Reading an antibody interface through its mutants

The target is an AMP-binding enzyme from Gammaproteobacteria, possibly just one domain of it: KIRGFRIELGEIEEQLATCKGVSDAVVIAREEESGDKRLVAYVTPQSGVTLTPSQLREQLSVRLMESMLPSAFVILDAFPLSANGKLDRKAL

The starting antibody Fv, numbered sequentially along each chain, is: VH: EVQLLESGGGLVQPGGSLRLSCAASGFTFSSYAMTWVRQAPGKGLEWVSSIMRLLDRTYYADSVKGRFTISRDNSKNTLYLQMNSLRAEDTAVYYCAKIEKLVSGTRYFDLWGRGTLVTVSS VL: DIQMTQSPSSLSASVGDRVTITCRASQSIDDRLNWYQQKPGKAPKLLIYAADNLESGVPSRFSGSGSGTDFTLTISSLQPEDFATYYCQQGLFHPFTFGQGTKLEIK

This is the structural model for those sequences.
């Protein structure tokens, strides 16, 4: 991981964790064909909650600069886990 | 019975190492983030470190970064704190605690262990 | 980091008194403030979470209020078992900082 991206990704994940209805959040920097990187947020809802990307972006914008906002939000029922019970980042 | 039980404290010389354990029972350990909080003799509570429930994402107080490592083994319902390069100012009772999270996003420590004493002195 | 400042650092009161302890955050934490009680030689115990929610089993004489940066813990009629040290803690994001504590003593 690039050191700056890792620190910033963790900060964005913390801010997502404070959003209403969010259970867990992971932010991944994905490389586009141009070589540029964009941020994708993967989020699981708390039990009985429906989340939308617009709700998440709105809540994040209160505390994060627009340049730090994820370009895409993916809402999952559960995160994929490896055999060891840790997050399987490659399956995202 | 829902409980957390710390162990592994003791007397150690400066520069030494200790590993603390926190055994959880009575709840689904893997469903919760966990934390360590310490209290030096006669002083207030200081958050030390947290670990997320299903991820290797960890957080540390600046005072312990690079010296302490938090970890967990969900198959054993156990939280750990590896403390290296110990200093006199690390002398404290160390508590483990369970992190609850509201729908609103508020996080709080609803279950605490009884603590284990770490004394760092020559 | 969000610093939490409690006042007073200590106070003396009599059984039956109404007591108020305040906590101030260095930046807004909305309602994400928790209160803990700690008796000598014991682990902290959660009293109130998210500013004004009473934890199960905590007597109704305890109440919390506030939002933003200023928060208050109130004990409406002190009982002998309430003499303890009280801590506020912000529950917004890491590092989860505590106030310095308020020691409540028997007058």
């Amino acid at each position: 991981k690039i050191r700056g991206f890792r620190i910033e990704l963790g900060e964005i994940e913390e801010q997502l964790a404070t959003c209403k209805g969010v259970s867990d959040a992971v932010v991944i920097a994905r490389e586009e064909e141009s070589g540029d990187k964009r941020l994708v947020a993967y989020v699981t809802p708390q039990s009985g909650v429906t989340l939308t990307p617009s709700q998440l972006r709105e809540q994040l914008s209160v505390r994060l600069m627009e340049s730090m906002l994820p370009s895409a939000f993916v809402i999952l029922d559960a995160f994929p886990l490896s055999a060891n019970g840790k997050l399987d980042r490659k399956a995202l | 019975e829902v409980q957390l039980l710390e162990s592994g404290g003791g007397l150690v010389q400066p520069g030494g190492s200790l590993r603390l354990s926190c055994a959880a029972s009575g709840f689904t350990f893997s469903s919760y983030a966990m934390t360590w909080v310490r209290q030096a003799p006669g002083k207030g509570l200081e958050w030390v470190s947290s670990i997320m429930r299903l991820l290797d994402r960890t957080y540390y107080a600046d005072s312990v970064k690079g010296r302490f490592t938090i970890s967990r083994d969900n198959s054993k319902n156990t939280l750990y704190l590896q403390m290296n390069s110990l200093r006199a100012e690390d002398t404290a009772v160390y508590y483990c605690a369970k992190i609850e999270k509201l729908v609103s996003g508020t996080r709080y420590f609803d279950l605490w262990g009884r603590g284990t004493l770490v004394t760092v002195s020559s | 980091d969000i610093q939490m400042t409690q006042s007073p650092s200590s106070l003396s009161a009599s059984v039956g008194d109404r007591v108020t302890i305040t906590c101030r955050a260095s930046q807004s934490i909305d309602d994400r403030l928790n209160w803990y009680q700690q008796k000598p030689g014991k682990a902290p115990k959660l009293l109130i979470y998210a500013a004004d929610n009473l934890e199960s089993g905590v007597p109704s004489r305890f109440s919390g209020s506030g939002s933003g940066t200023d928060f208050t813990l109130t004990i409406s009629s002190l009982q002998p078992e309430d003499f303890a040290t009280y801590y506020c803690q912000q529950g917004l994001f890491h590092p989860f900082t505590f106030g310095q504590g308020t020691k409540l003593e028997i007058k």

All structures and changes in binding described here are computational predictions, and none has been checked by measurement.

1. Would you keep the VH L55M mutant or drop it? Either way, predicted binding hardly shifts, so the parent sequence stays. In CDR-H2, L55 has no lasting contact with the target, while the longer methionine reaches target loop residue G85. VH R53 also gains a hydrogen bond to target S23. Glycine offers little surface to bury, which may be why the extra reach counts for little.

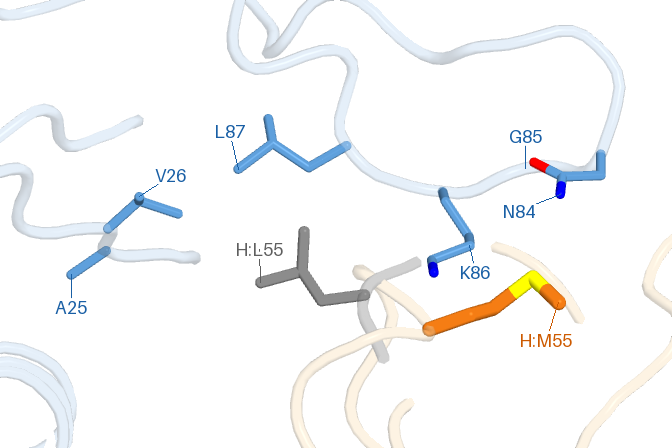
VH L55M, with the old side chain in gray, the new one in orange, and target A25, V26 and N84 to L87 in blue. Each close-up shows one of several predicted models, with close polar atoms joined by dashes; the text follows the consensus of the predictions, so the two can differ.

2. Does VH L54F make the binder attach better? No, it is predicted to attach about as before, and the parent sequence stands. This CDR-H2 leucine only grazes target L81, G85, K86 and L87, whereas phenylalanine rests against D24, F79, L81 and L87. An aromatic ring is a reasonable partner for this largely hydrophobic patch, so the contacts do not explain the lack of gain.

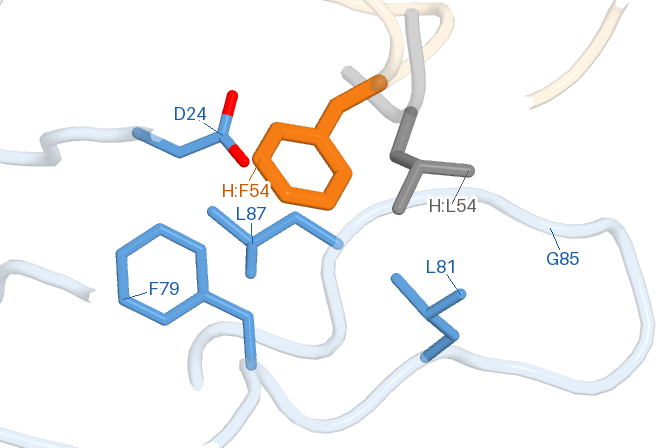
VH L54F beside target D24, F79, L81, G85 and L87.

3. Where does VH S104T land relative to the parent sequence? On par in the prediction, and it is not adopted. Serine in CDR-H3 brushes target T18, C19 and K20, and threonine just as lightly brushes T18 and K20. The added methyl group seems to find nothing to fill. New contacts in CDR-H2, including a salt bridge from VH D56 to target K86, bring no net advantage.

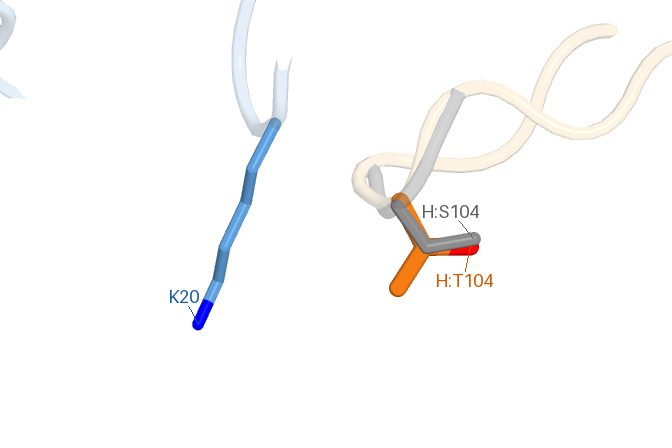
VH S104T near target K20.

4. How do VH L55M and VH S104T together affect affinity? They have no discernible effect on computed affinity, and both are left behind. M55 lies against target G85 and K86, where leucine had no regular partner, and T104 still only skims T18 and K20. Pairing these neutral substitutions reveals no hidden cooperation.

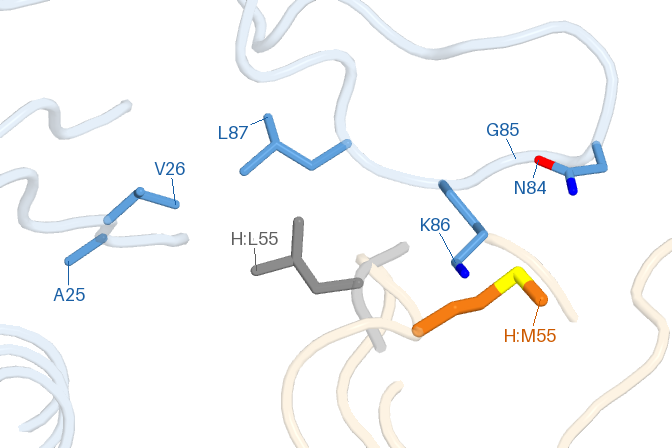
VH L55M in the double mutant, with target A25, V26 and N84 to L87.

5. Is the VH V103I mutant one to keep or to drop? Keep it: predicted binding improves, and it becomes the parent sequence. Like valine, this CDR-H3 isoleucine leans on target K20 and forms a backbone hydrogen bond with G21, but it trades valine's contacts with Q46 for packing against V49. The longer branched side chain plausibly helps by reaching that hydrophobic partner. New contacts elsewhere may contribute too: VH R53 with target S23, VH L55 with G85, and VL F93 with Q15.

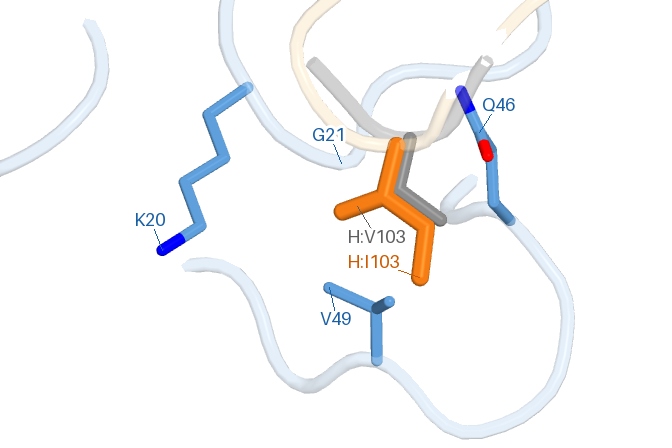
VH V103I among target K20, G21, Q46 and V49.

6. Can you say whether the binder attaches better with VH Y108L and VL F93P? It is predicted to attach less well, so neither is retained. VH position 108, in CDR-H3, stays clear of the target with either side chain. In CDR-L3, F93 covers target E14, Q15 and T18, while proline meets only E14. VL L92 also loses target R63, which now lies near the like charge of VL R32. The lost aromatic cover is a suspect, though this pair cannot assign blame.

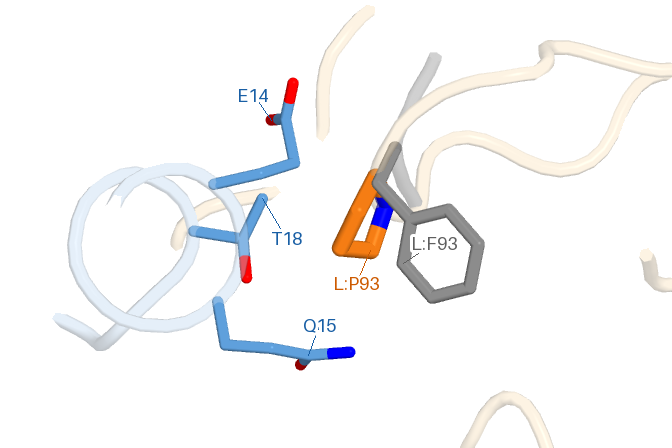
VL F93P facing target E14, Q15 and T18.

7. Where would you place a mutant with VH G105L and VL H94K? Far below the parent sequence in the prediction, and it is discarded. In the parent, CDR-H3 G105 sits lightly against target A17 and T18, and CDR-L3 H94 presses on E14, hydrogen bonding to it through both backbone and side chain. The mutant cannot be placed reliably on the target, so its contacts are unknown. Leucine might crowd the helix, or lysine might disturb the grip on E14.

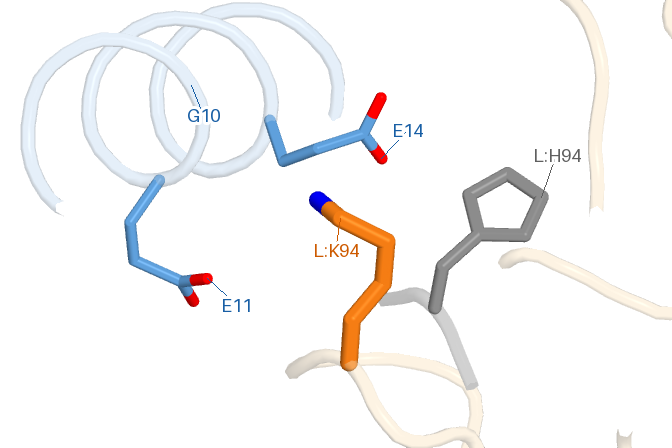
VL H94K with target G10, E11 and E14.

8. What do VH I103T and VL H94K do to affinity? Computed affinity falls sharply, and the parent sequence remains. Threonine keeps target K20 and G21 but exchanges the V49 packing for a hydrogen bond to Q46. Lysine keeps the backbone bond and packing with target E14, replacing histidine's side-chain hydrogen bond with a salt bridge, while VH Y59 loses its hydrogen bond to E14. Both H94K mutants fare badly, hinting that opposite charge cannot replace histidine's fit, but neither isolates the substitution.

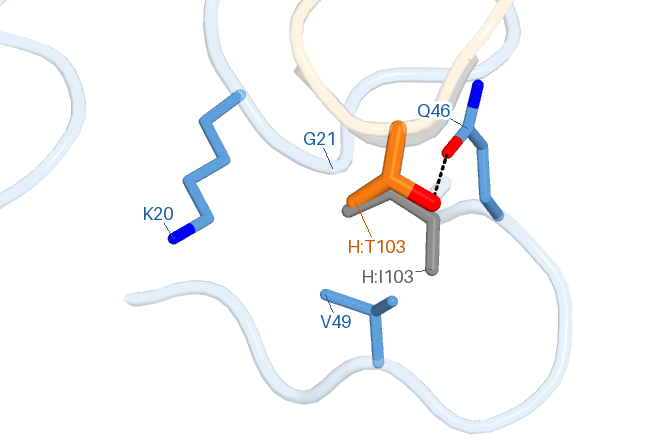
VH I103T among target K20, G21, Q46 and V49.

9. Would you keep VL F93P on its own? Drop it; predicted binding suffers. Proline again holds only target E14, giving up phenylalanine's contacts with Q15 and T18. Once more VL L92 loses target R63, and VL R32 comes near that positive charge. In this parent sequence, F93P is enough to cause a decline without Y108L, probably because less of the helix is covered.

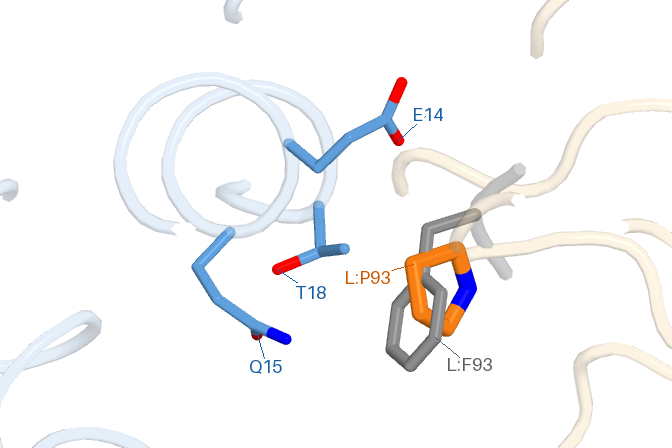
VL F93P as a single substitution, facing target E14, Q15 and T18.

10. Does the binder hold the target better after VL D31E? No, it is expected to hold about as before, and D31 stays. Neither acid makes a persistent target contact from this CDR-L1 position, so lengthening the side chain likely changes little. VL F93 slips off target T18 without evident cost.

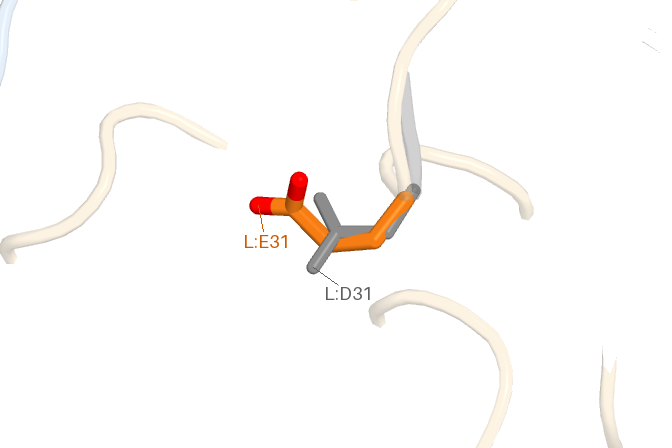
VL D31E, with no target residue close enough to be drawn.

11. How does VH R53F compare with the parent sequence? It falls below it in the prediction and is set aside. The CDR-H2 arginine forms a hydrogen bond with target S23 and a salt bridge with D24, whereas phenylalanine merely brushes S23. This polar stretch of strand appears to need a charged or hydrogen-bonding partner. VH R57 picks up a salt bridge with D24, but that does not make up the loss.

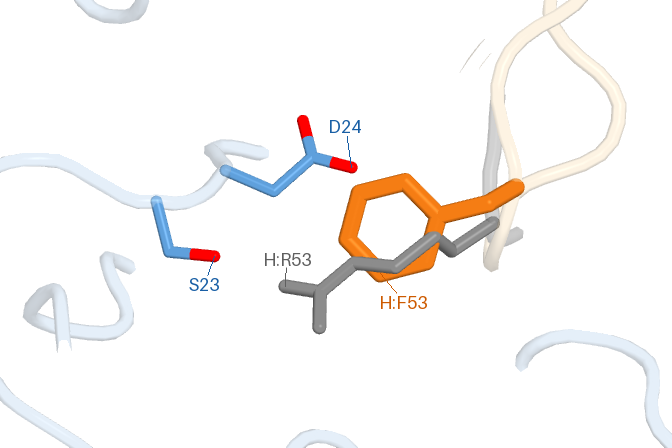
VH R53F beside target S23 and D24.

12. What happens to affinity with VH L102G and VL F93P? Predicted affinity increases, and this double mutant becomes the parent sequence. Glycine in CDR-H3 gives up L102's backbone hydrogen bond to target Q46, and proline retains only a glancing touch on E14 in place of phenylalanine's broad cover. The binder shifts, however: VH L54 settles against target V26 and L87 and forms a backbone hydrogen bond with L87, while VH R57 no longer sits near the like charge of R89. Since F93P alone was harmful, L102G evidently matters, perhaps by letting the loop relax into this pose. Whether it would help without proline is untested.

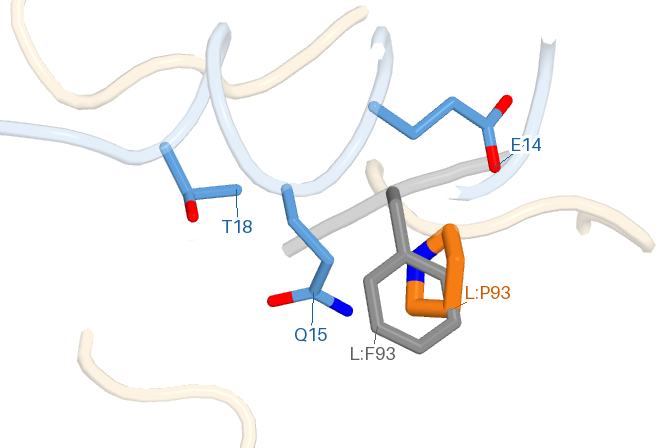
VL F93P in the double mutant, facing target E14, Q15 and T18.

13. Would you keep or drop VH R57I combined with VH R107M? Drop the pair; predicted binding suffers greatly. In CDR-H2, R57 lies along target L9 and E13, forms a salt bridge with E13 and hydrogen bonds to the V27 backbone. Isoleucine only grazes E13. Position 107 in CDR-H3 stays at the fringe, near target A17, with either residue. VH L54 also loses its packing against V26 and L87. The contacts point toward R57I, though the substitutions are not separated here.

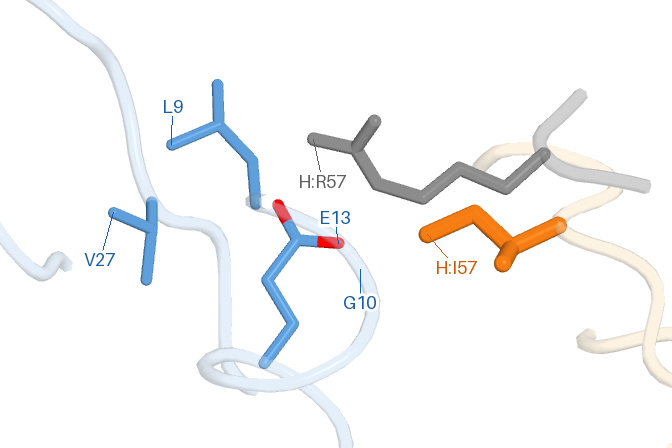
VH R57I with target L9, G10, E13 and V27.

14. Does VL H94P help the binder attach? No, it is predicted to attach far less well, so histidine stays. The hydrogen bonds and packing between H94 and target E14 dwindle to a faint touch, and VH L54 again comes away from V26 and L87. Proline has neither a backbone NH nor a polar side chain to offer glutamate. Together with the lysine mutants, this suggests that histidine's shape and hydrogen bonding both matter.

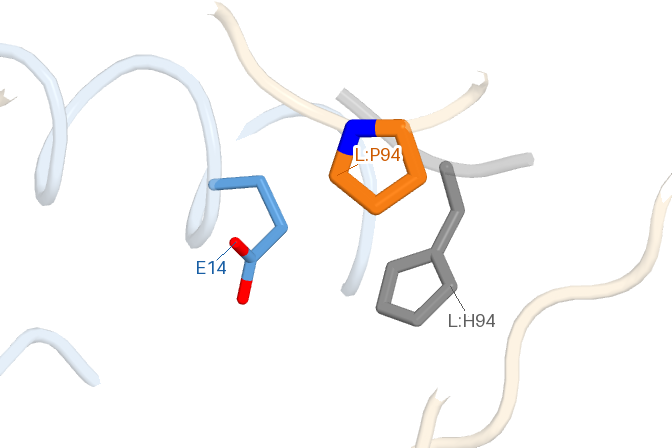
VL H94P next to target E14.

15. Where does VH R57P stand against the parent sequence? Far below it in the prediction, and it is rejected. Arginine's links to target L9, E13 and V27 all vanish, and proline makes none in their place. Packing of VL L92 against target T18 and of VL H94 against E14 is lost as well. Proline may distort the loop, but as with isoleucine, the simplest inference is that this site needs arginine's reach and charge.

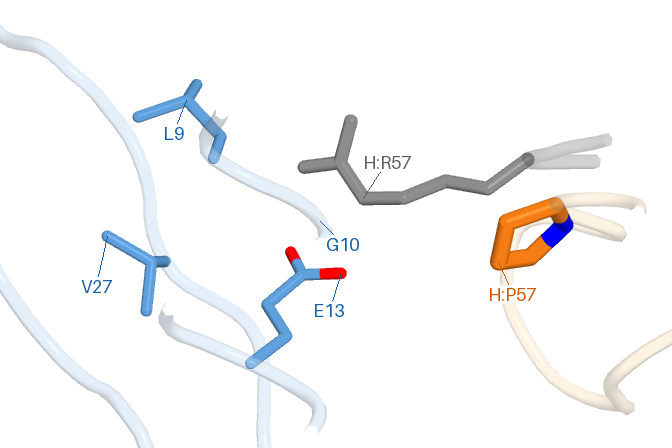
VH R57P with target L9, G10, E13 and V27.

16. What is the effect of VL P93Q on affinity? Computed affinity drops steeply, so proline is retained. Proline just skims target E14, and glutamine just skims E14 and Q15, so local contacts do not explain the fall. Farther off, VH L54 loses packing with target L87, VH R57 loses L9, and VH K101 loses its salt bridge to D24. Proline, unhelpful while VH L102 was present, may now hold CDR-L3 in a shape that supports the shifted pose.

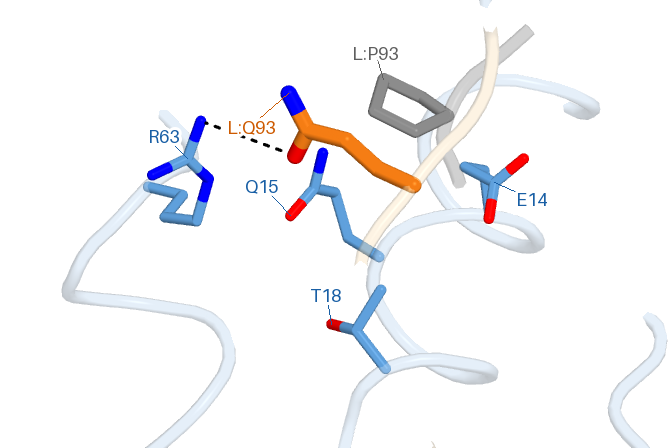
VL P93Q with target E14, Q15, T18 and R63.

The best design carries VH L102G, VH V103I and VL F93P. It is predicted to bind far better than the start, with moderate confidence in its modelled interface.

Its sequence is: VH: EVQLLESGGGLVQPGGSLRLSCAASGFTFSSYAMTWVRQAPGKGLEWVSSIMRLLDRTYYADSVKGRFTISRDNSKNTLYLQMNSLRAEDTAVYYCAKIEKGISGTRYFDLWGRGTLVTVSS VL: DIQMTQSPSSLSASVGDRVTITCRASQSIDDRLNWYQQKPGKAPKLLIYAADNLESGVPSRFSGSGSGTDFTLTISSLQPEDFATYYCQQGLPHPFTFGQGTKLEIK

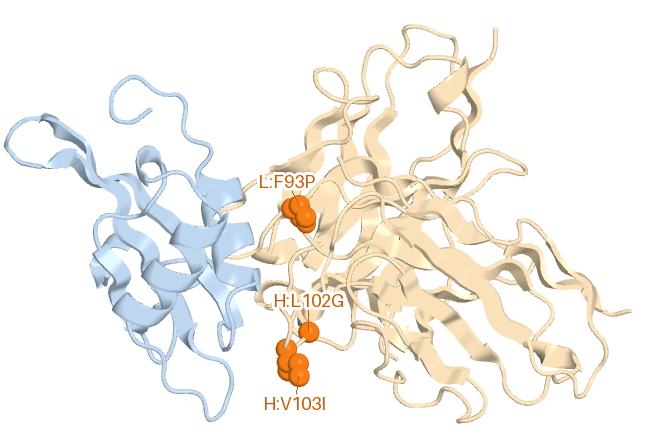
The whole final complex, with the target in pale blue, the binder in pale orange and the side chains that differ from the start as orange spheres.

What does this target want from a binder? Along its helix, the predictions favor arginine at VH 57 to pair with target E13 and reach the V27 backbone, and histidine at VL 94 to hydrogen bond with E14, flanked by VH Y59 and VL L92. At target D24 they favor positive partners, VH R53 and K101. Hydrophobic VH L54 and L55 cover the patch around target V26 and L87, while VH D56 pairs with K86.

The predictions also favor isoleucine over valine at VH 103, although its V49 contact does not survive into the final pose, and glycine at VH 102 together with proline at VL 93. They argue against nonpolar replacements for VH R53 or R57, against replacing VL H94 with proline or probably lysine, and against glutamine at VL 93 in the shifted pose. Modest enlargements at VH 54, 55 and 104 or VL 31 bring no predicted gain in the poses where they are tried.